Interviewer: A methionine, with its flexible, oily side chain, sits in the site on our target, DhaM, the phosphoryl donor subunit of PEP-dependent dihydroxyacetone kinase 1 from Listeria innocua serovar 6a.

The target sequence is: MAKPYGVVIISHSKDVAKGVHDIIKEIAPDVSITHAGGTEDGRIGTSFDTVNEAIESNEADKVYTFYDLGSAKMNIETVEEISEKEIILFNAPILEGAYATAAQIQMDEKPEVIAANLKTIEIK

The starting 63-residue minibinder is: MSKFERQLEALRRSSNPLARRFARHFERMRKKYGEEAEDFLDESGEFFRENIDDERVKAAFSQ

Backbone model:
Amino acid sequence: MAKPYGVVIISHSKDVAKGVHDIIKEIAPDVSITHAGGTEDGRIGTSFDTVNEAIESNEADKVYTFYDLGSAKMNIETVEEISEKEIILFNAPILEGAYATAAQIQMDEKPEVIAANLKTIEIK
Amino acid sequence: MSKFERQLEALRRSSNPLARRFARHFERMRKKYGEEAEDFLDESGEFFRENIDDERVKAAFSQ
Repeated sequence: MAKPYGVVIISHSKDVAKGVHDIIKEIAPDVSITHAGGTEDGRIGTSFDTVNEAIESNEADKVYTFYDLGSAKMNIETVEEISEKEIILFNAPILEGAYATAAQIQMDEKPEVIAANLKTIEIK
Repeated sequence: MSKFERQLEALRRSSNPLARRFARHFERMRKKYGEEAEDFLDESGEFFRENIDDERVKAAFSQ
């Protein structure tokens, strides 16, 4: 029951990434949702290897990515250089963006509608 | 030459087209993110050692 789009959550905090994942998984059980957060030893930060794994292990070939800080964005942009997946990156609030997007994917919403809705909450 | 410049030059001169694509990417990231991009490149070294089949690249990321 794989949906054509997935969601990837990238945070500087392992606990934030996990918490966001758990919240949206409950309302979007059929959506592939993966996450990465913190360094390998659990400290605040990001790791390219964990971000790359979160994107590549997602079951969908097209993924929406949500992040909290600029170094997480650098990781996503660098994965884009090597991934065959379509990576969709919006600077939206991490929980609001991921929640709304996952809910829409769960309900089989069209991707052009999802993108339009994300633009209305994009952080400037 | 700084460590970043050595790493970037190794990628730029590689016969491996993926390495050259990363060189252009990190040139752009250095302009966009400054020294944070330099640290990020160095921290990504294991990926380059394992995935770019070029001994000069492997050496640049082993120091």

How do they meet?

Designer: The binder's second and third helices cover that methionine, target Met74, and its neighbors Phe48, Thr78 and Ile82. The second also meets the target's acidic Glu77 and Glu81. Every structure here, and every verdict on binding, is computed rather than measured. Each candidate mutates the baseline, the best binder so far.

Interviewer: Does the leucine 18 to proline candidate bind less or more avidly than the start?

Designer: Far less avidly, by prediction. Binder Leu18 only grazes target Ile82, yet with proline no reliable complex emerges. Proline lacks a backbone amide hydrogen and may distort the second helix.

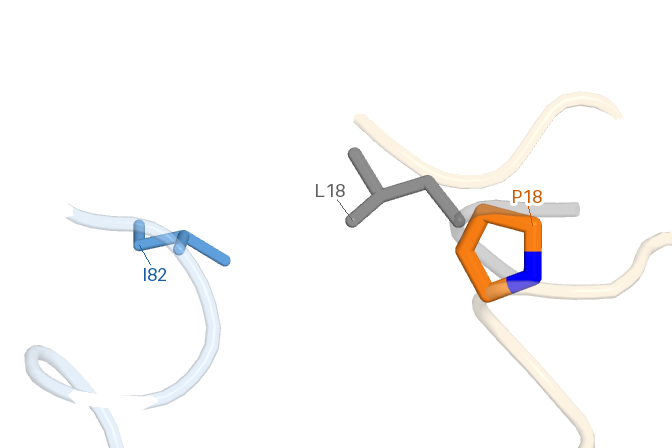
Leucine 18 to proline beside target Ile82, with the old side chain gray, the new orange and the target's residues blue. In every panel, a dashed line is a polar contact in that particular model; the text goes by what most predictions agree on, which may be fewer bonds.

Interviewer: Would arginine 21 to lysine, histidine 25 to glutamine and glutamate 36 to serine together help or hurt?

Designer: Hurt badly, the model says. The original residues respectively hydrogen-bond to the target's Glu81 backbone, hydrogen-bond to its Thr78 and touch its Met74. Placement now becomes uncertain, and no single mutation can be blamed.

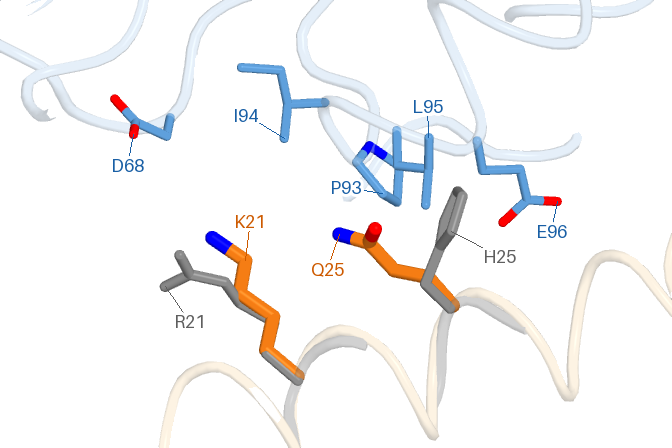
Histidine 25 to glutamine and arginine 21 to lysine, with the old binder overlaid on the new pose near target Asp68 and Pro93 through Glu96.

Interviewer: Would lysine 32 to arginine make the binder better?

Designer: Probably not; predicted binding looks unchanged. Either positive side chain forms a salt bridge with target Glu77 while sitting near the like charge of target Lys73.

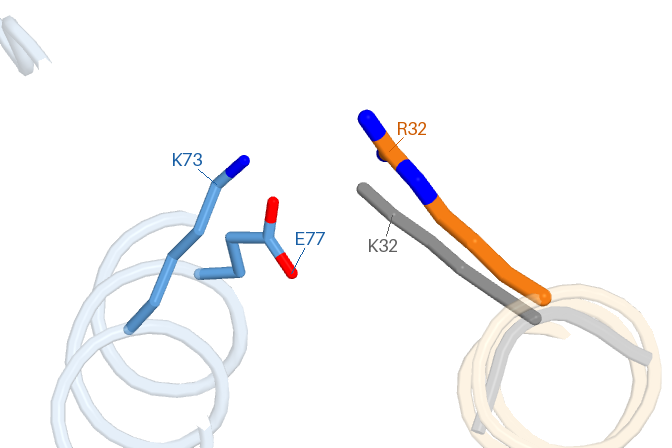
Lysine 32 to arginine, with target Lys73 and Glu77.

Interviewer: Should I prioritize histidine 25 to serine, phenylalanine 26 to histidine and phenylalanine 47 to isoleucine, combined?

Designer: No; expected binding falls sharply. The three original rings collectively cover target Phe48, Glu77, Thr78, Glu81 and Ile82. Their replacements yield no dependable arrangement, perhaps because smaller or more polar side chains fill that space poorly.

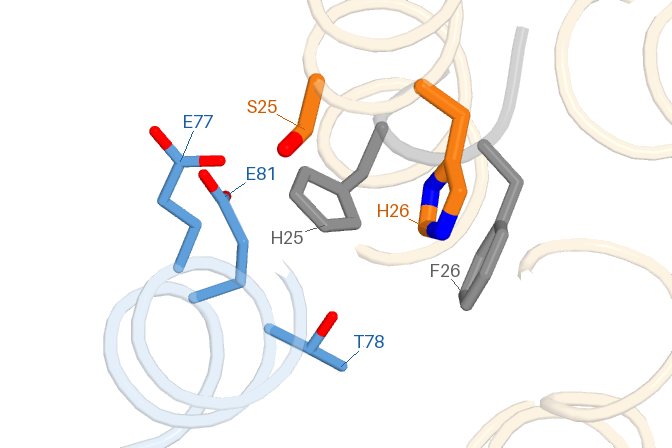
Histidine 25 to serine and phenylalanine 26 to histidine, with target Glu77, Thr78 and Glu81.

Interviewer: Classify binding with histidine 25 to lysine: increased, decreased or unchanged?

Designer: Greatly decreased, as modelled. Binder His25 lies against target Glu77, Thr78 and Glu81, hydrogen-bonding to the threonine. Lysine gives no convincing complex despite the nearby acids, suggesting that the ring's fit matters more than positive charge.

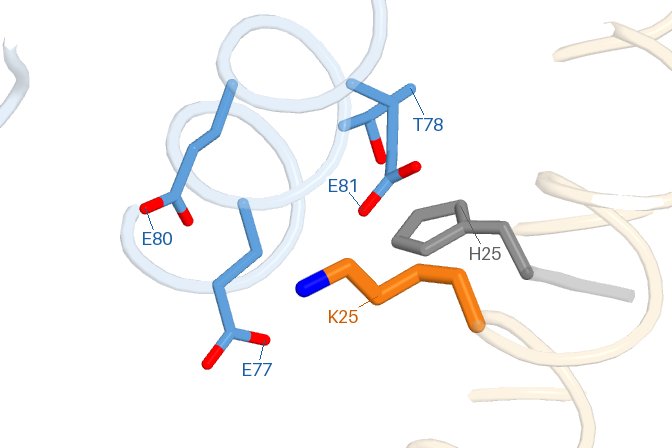
Histidine 25 to lysine, with target Glu77, Thr78, Glu80 and Glu81.

Interviewer: Does the phenylalanine 22 to leucine candidate bind less or more avidly?

Designer: Far more avidly, by prediction, and it becomes the baseline. This second-helix position keeps target Ile82 but releases target Glu81, against which binder Arg21 now rests. Leucine may supply the hydrophobic contact without crowding the acid.

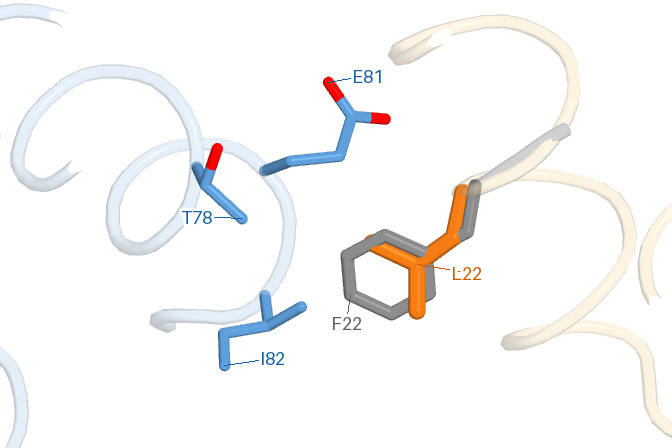
Phenylalanine 22 to leucine, with target Thr78, Glu81 and Ile82.

Interviewer: Would phenylalanine 40 to leucine help or hurt?

Designer: Hurt, in the model. From the third helix, the ring reaches target Phe48, Met74, Asn75 and Thr78. Leucine here retains only the methionine.

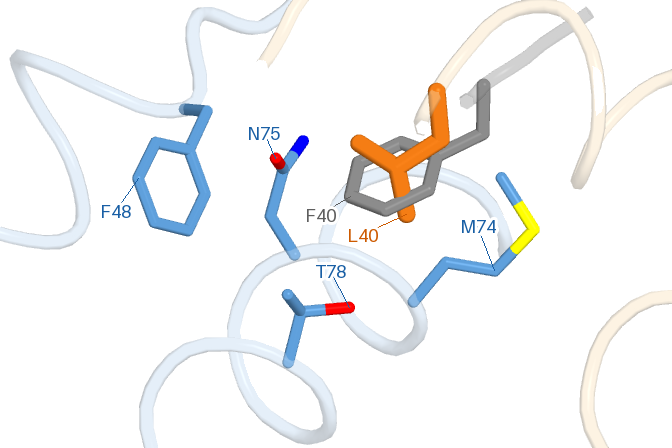
Phenylalanine 40 to leucine, with target Phe48, Met74, Asn75 and Thr78.

Interviewer: Would phenylalanine 40 to valine make the binder better?

Designer: Probably not; computed binding looks unchanged, so phenylalanine stays. Valine also touches only target Met74, but binder Glu43 gains contact with target Ser47 and Phe48, including a backbone hydrogen bond, which may compensate.

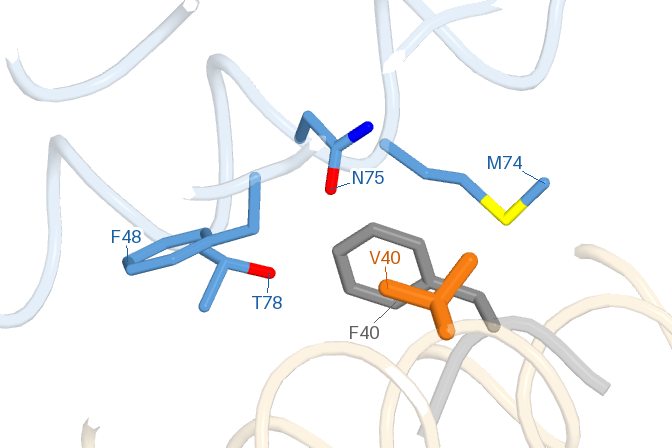
Phenylalanine 40 to valine, with target Phe48, Met74, Asn75 and Thr78.

Interviewer: Should I prioritize a candidate with methionine 29 to lysine, phenylalanine 40 to leucine, aspartate 42 to lysine and alanine 59 to glutamate?

Designer: No; predicted binding falls. Binder Lys29 gains a salt bridge to target Glu77 as binder Lys32 loses its own, and position 40 gives up target Thr78. The other two positions make no lasting contact.

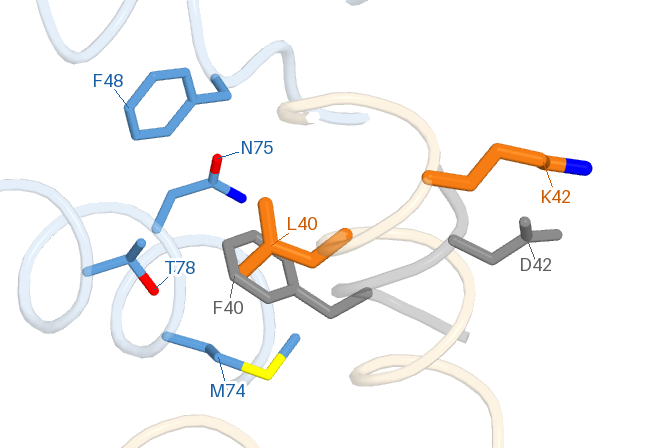
Phenylalanine 40 to leucine and aspartate 42 to lysine, with target Phe48, Met74, Asn75 and Thr78.

Interviewer: How would you classify the effect of alanine 37 to tryptophan?

Designer: Modelled binding is greatly decreased. Tryptophan leans on target Met74, which alanine only brushes, but binder Leu18, Phe26 and Tyr33 lose packing against target Ile82, Thr78 and Glu77, respectively. Its bulk may displace the second helix.

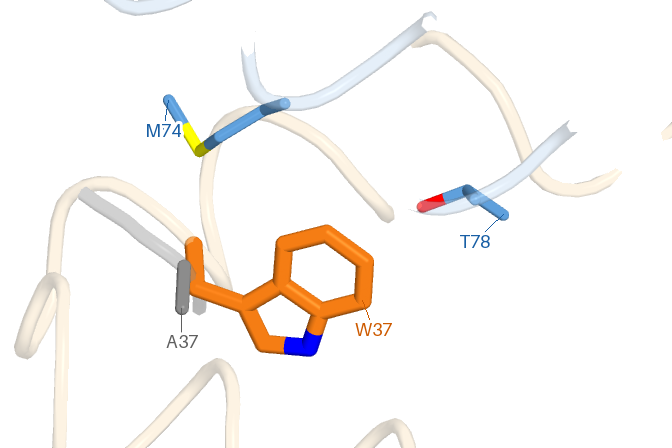
Alanine 37 to tryptophan, with target Met74 and Thr78.

Interviewer: Is binding less or more avid with arginine 28 to histidine, tyrosine 33 to glutamate, glutamate 36 to phenylalanine and phenylalanine 40 to methionine?

Designer: Far less avid, by prediction, with no trustworthy placement. In the baseline, binder Arg28 pairs with target Glu81, and binder Tyr33 hydrogen-bonds to target Glu77. Removing positive charge and adding an acid there could be costly, though the four effects are inseparable.

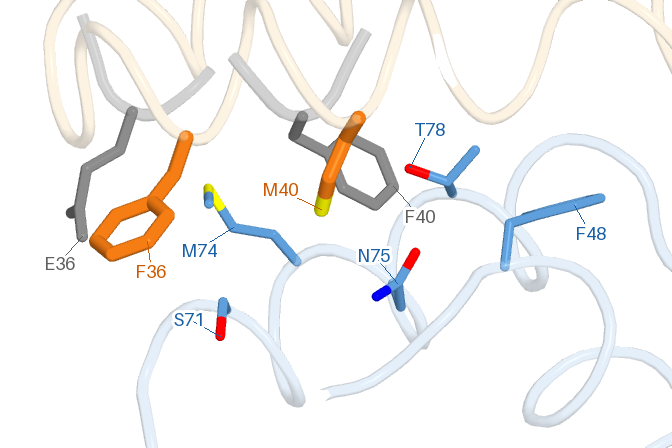
Phenylalanine 40 to methionine and glutamate 36 to phenylalanine, with target Phe48, Ser71, Met74, Asn75 and Thr78.

Interviewer: Would arginine 21 to lysine, phenylalanine 40 to leucine and serine 44 to methionine help or hurt?

Designer: Help, the model says, and all three enter the baseline. Binder Met44 reaches target Phe48 and Thr78, where serine meets only the former. Binder Leu40 touches both plus target Met74, while Lys21 keeps the hydrogen bond to target Glu81. Since leucine alone hurts, methionine may be filling space it leaves, but no candidate isolates that.

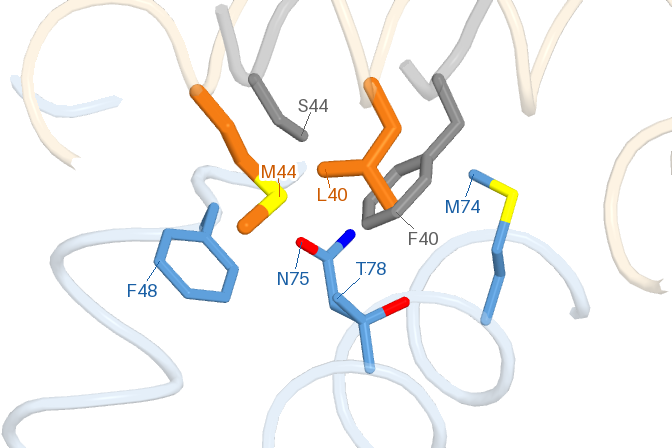
Phenylalanine 40 to leucine and serine 44 to methionine, with target Phe48, Met74, Asn75 and Thr78.

Interviewer: Would serine 2 to threonine, lysine 3 to serine, glutamate 27 to lysine and methionine 29 to lysine make the binder better?

Designer: Probably not; predicted binding looks worse. Of these, only Lys29 holds the target, turning faint contacts into packing on its Met74 and a salt bridge to its Glu77. Meanwhile binder Arg28 and Lys32 lose salt bridges and Tyr33 its hydrogen bond, possibly outweighing the gains.

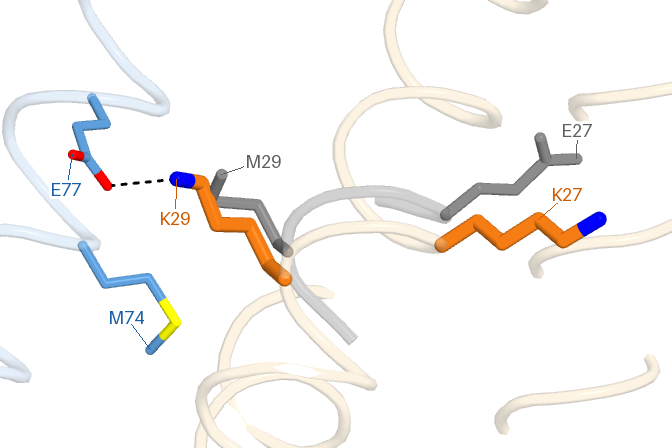
Methionine 29 to lysine and glutamate 27 to lysine, with target Met74 and Glu77.

Interviewer: Should I prioritize glutamate 27 to lysine and methionine 29 to lysine alongside glutamine 7 to arginine and glutamate 46 to proline?

Designer: Yes, modestly; expected binding rises slightly, and all four carry forward. Binder Lys29 again takes over target Glu77 from binder Lys32, but this time binder Arg28 keeps its bridge. The other three mutated positions have no steady target partner, so the cause remains unclear.

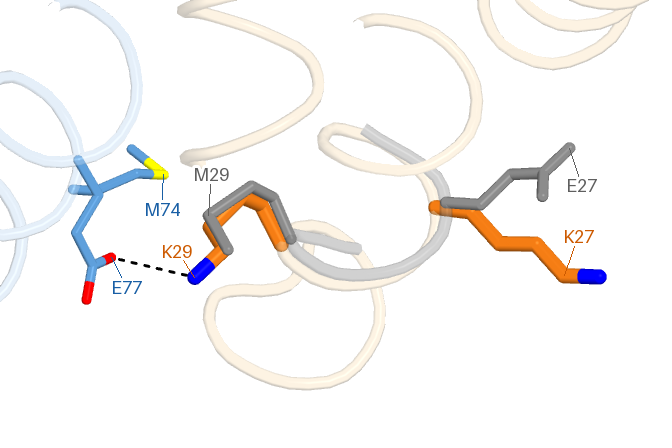
Methionine 29 to lysine and glutamate 27 to lysine, with target Met74 and Glu77.

Interviewer: Classify the effect of lysine 32 to glutamate.

Designer: Computed binding is slightly increased, making this the baseline. Lysine sits near positive target Lys73, and glutamate near negative target Glu77. One like-charge pairing replaces another, so the contacts don't readily explain the gain.

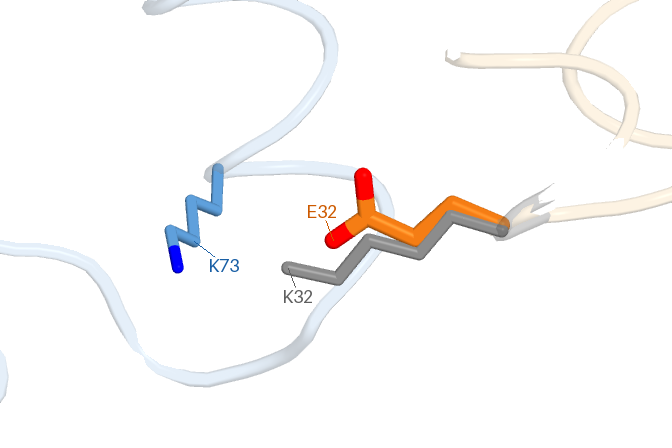
Lysine 32 to glutamate, with target Lys73.

Interviewer: Is binding less or more avid with lysine 21 to arginine, lysine 29 to leucine and lysine 31 to glutamate?

Designer: About equally avid, by prediction, so the baseline stands. Binder Leu29 keeps target Met74 but cannot pair with target Glu77, which instead gains a hydrogen bond from binder Tyr33, perhaps offsetting the loss. Binder Arg21 still holds target Glu81, and position 31 stays uninvolved.

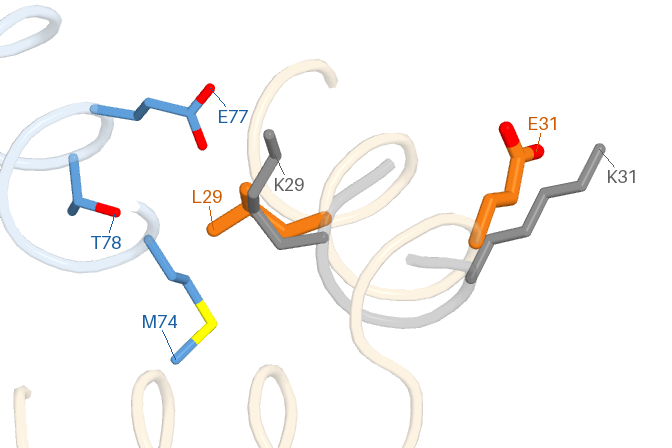
Lysine 29 to leucine and lysine 31 to glutamate, with target Met74, Glu77 and Thr78.

Interviewer: Would tyrosine 33 to isoleucine help or hurt?

Designer: Hurt greatly, as modelled. Tyrosine spans target Gly70 and Met74, while isoleucine reaches only the latter. Binder Lys21 also loses its salt bridge, and binder Leu40 leaves target Phe48. A flat ring probably suits the backbone that glycine leaves exposed.

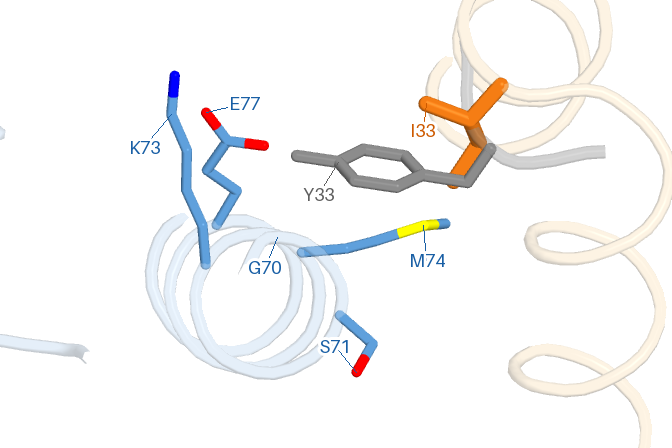
Tyrosine 33 to isoleucine, with target Gly70, Ser71, Lys73, Met74 and Glu77.

Interviewer: Would lysine 21 to arginine alone make the binder better?

Designer: Probably not; predicted binding looks unchanged. Both residues engage the backbone and charge of target Glu81, although with arginine here, binder Arg28 loses its bridge to that acid.

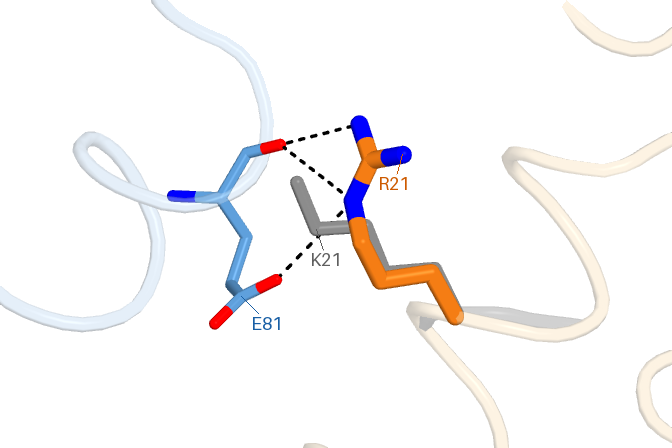
Lysine 21 to arginine, with target Glu81.

Interviewer: Should I prioritize lysine 21 to valine?

Designer: No particular reason; expected binding is about the same. Valine gives up the hydrogen bond and salt bridge and merely skims target Glu81, suggesting those bonds add little net benefit.

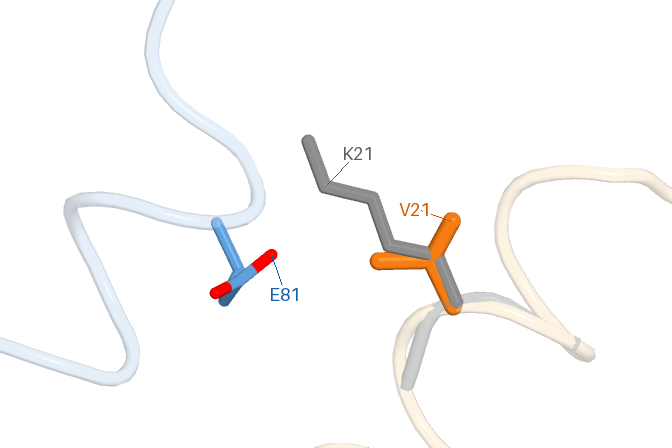
Lysine 21 to valine, with target Glu81.

Interviewer: Which design is best overall?

Designer: The baseline reached with lysine 32 to glutamate, predicted to bind far better than the start, in a confidently modelled complex. It carries Arg7, Lys21, Leu22, Lys27, Lys29, Glu32, Leu40, Met44 and Pro46.

Its sequence is: MSKFERRLEALRRSSNPLARKLARHFKRKRKEYGEEAEDLLDEMGPFFRENIDDERVKAAFSQ

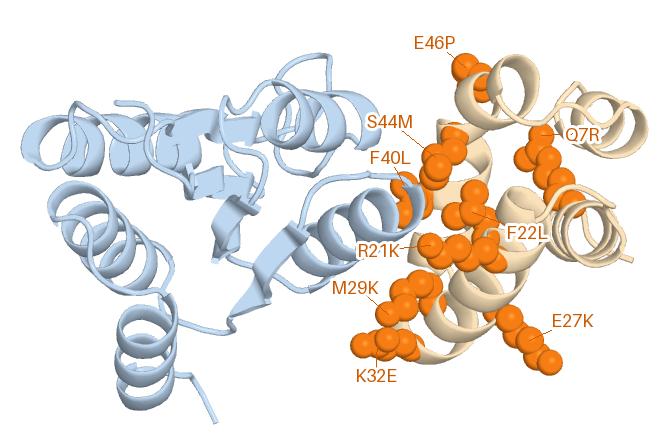
The final complex, target pale blue and binder pale orange, with side chains that differ from the start as orange spheres.

Interviewer: What does this target want from a binder?

Designer: The predictions favor well-fitted hydrophobic side chains: binder Leu22 and Phe47 on target Ile82, binder Phe26 on target Thr78, and binder Leu40 and Met44 together across target Phe48, Met74 and Thr78. They favor keeping two polar rings, binder His25 hydrogen-bonded to target Thr78 and binder Tyr33 over target Gly70 and Met74. Binder Arg28 and Lys29 complement target Glu81 and Glu77, though individual salt bridges seem negotiable, and binder position 21 accepts lysine, arginine or valine.

On the binder, the predictions disfavor proline at 18, the larger phenylalanine at 22, lysine at 25, isoleucine at 33, tryptophan at 37, and leucine at 40 introduced alone.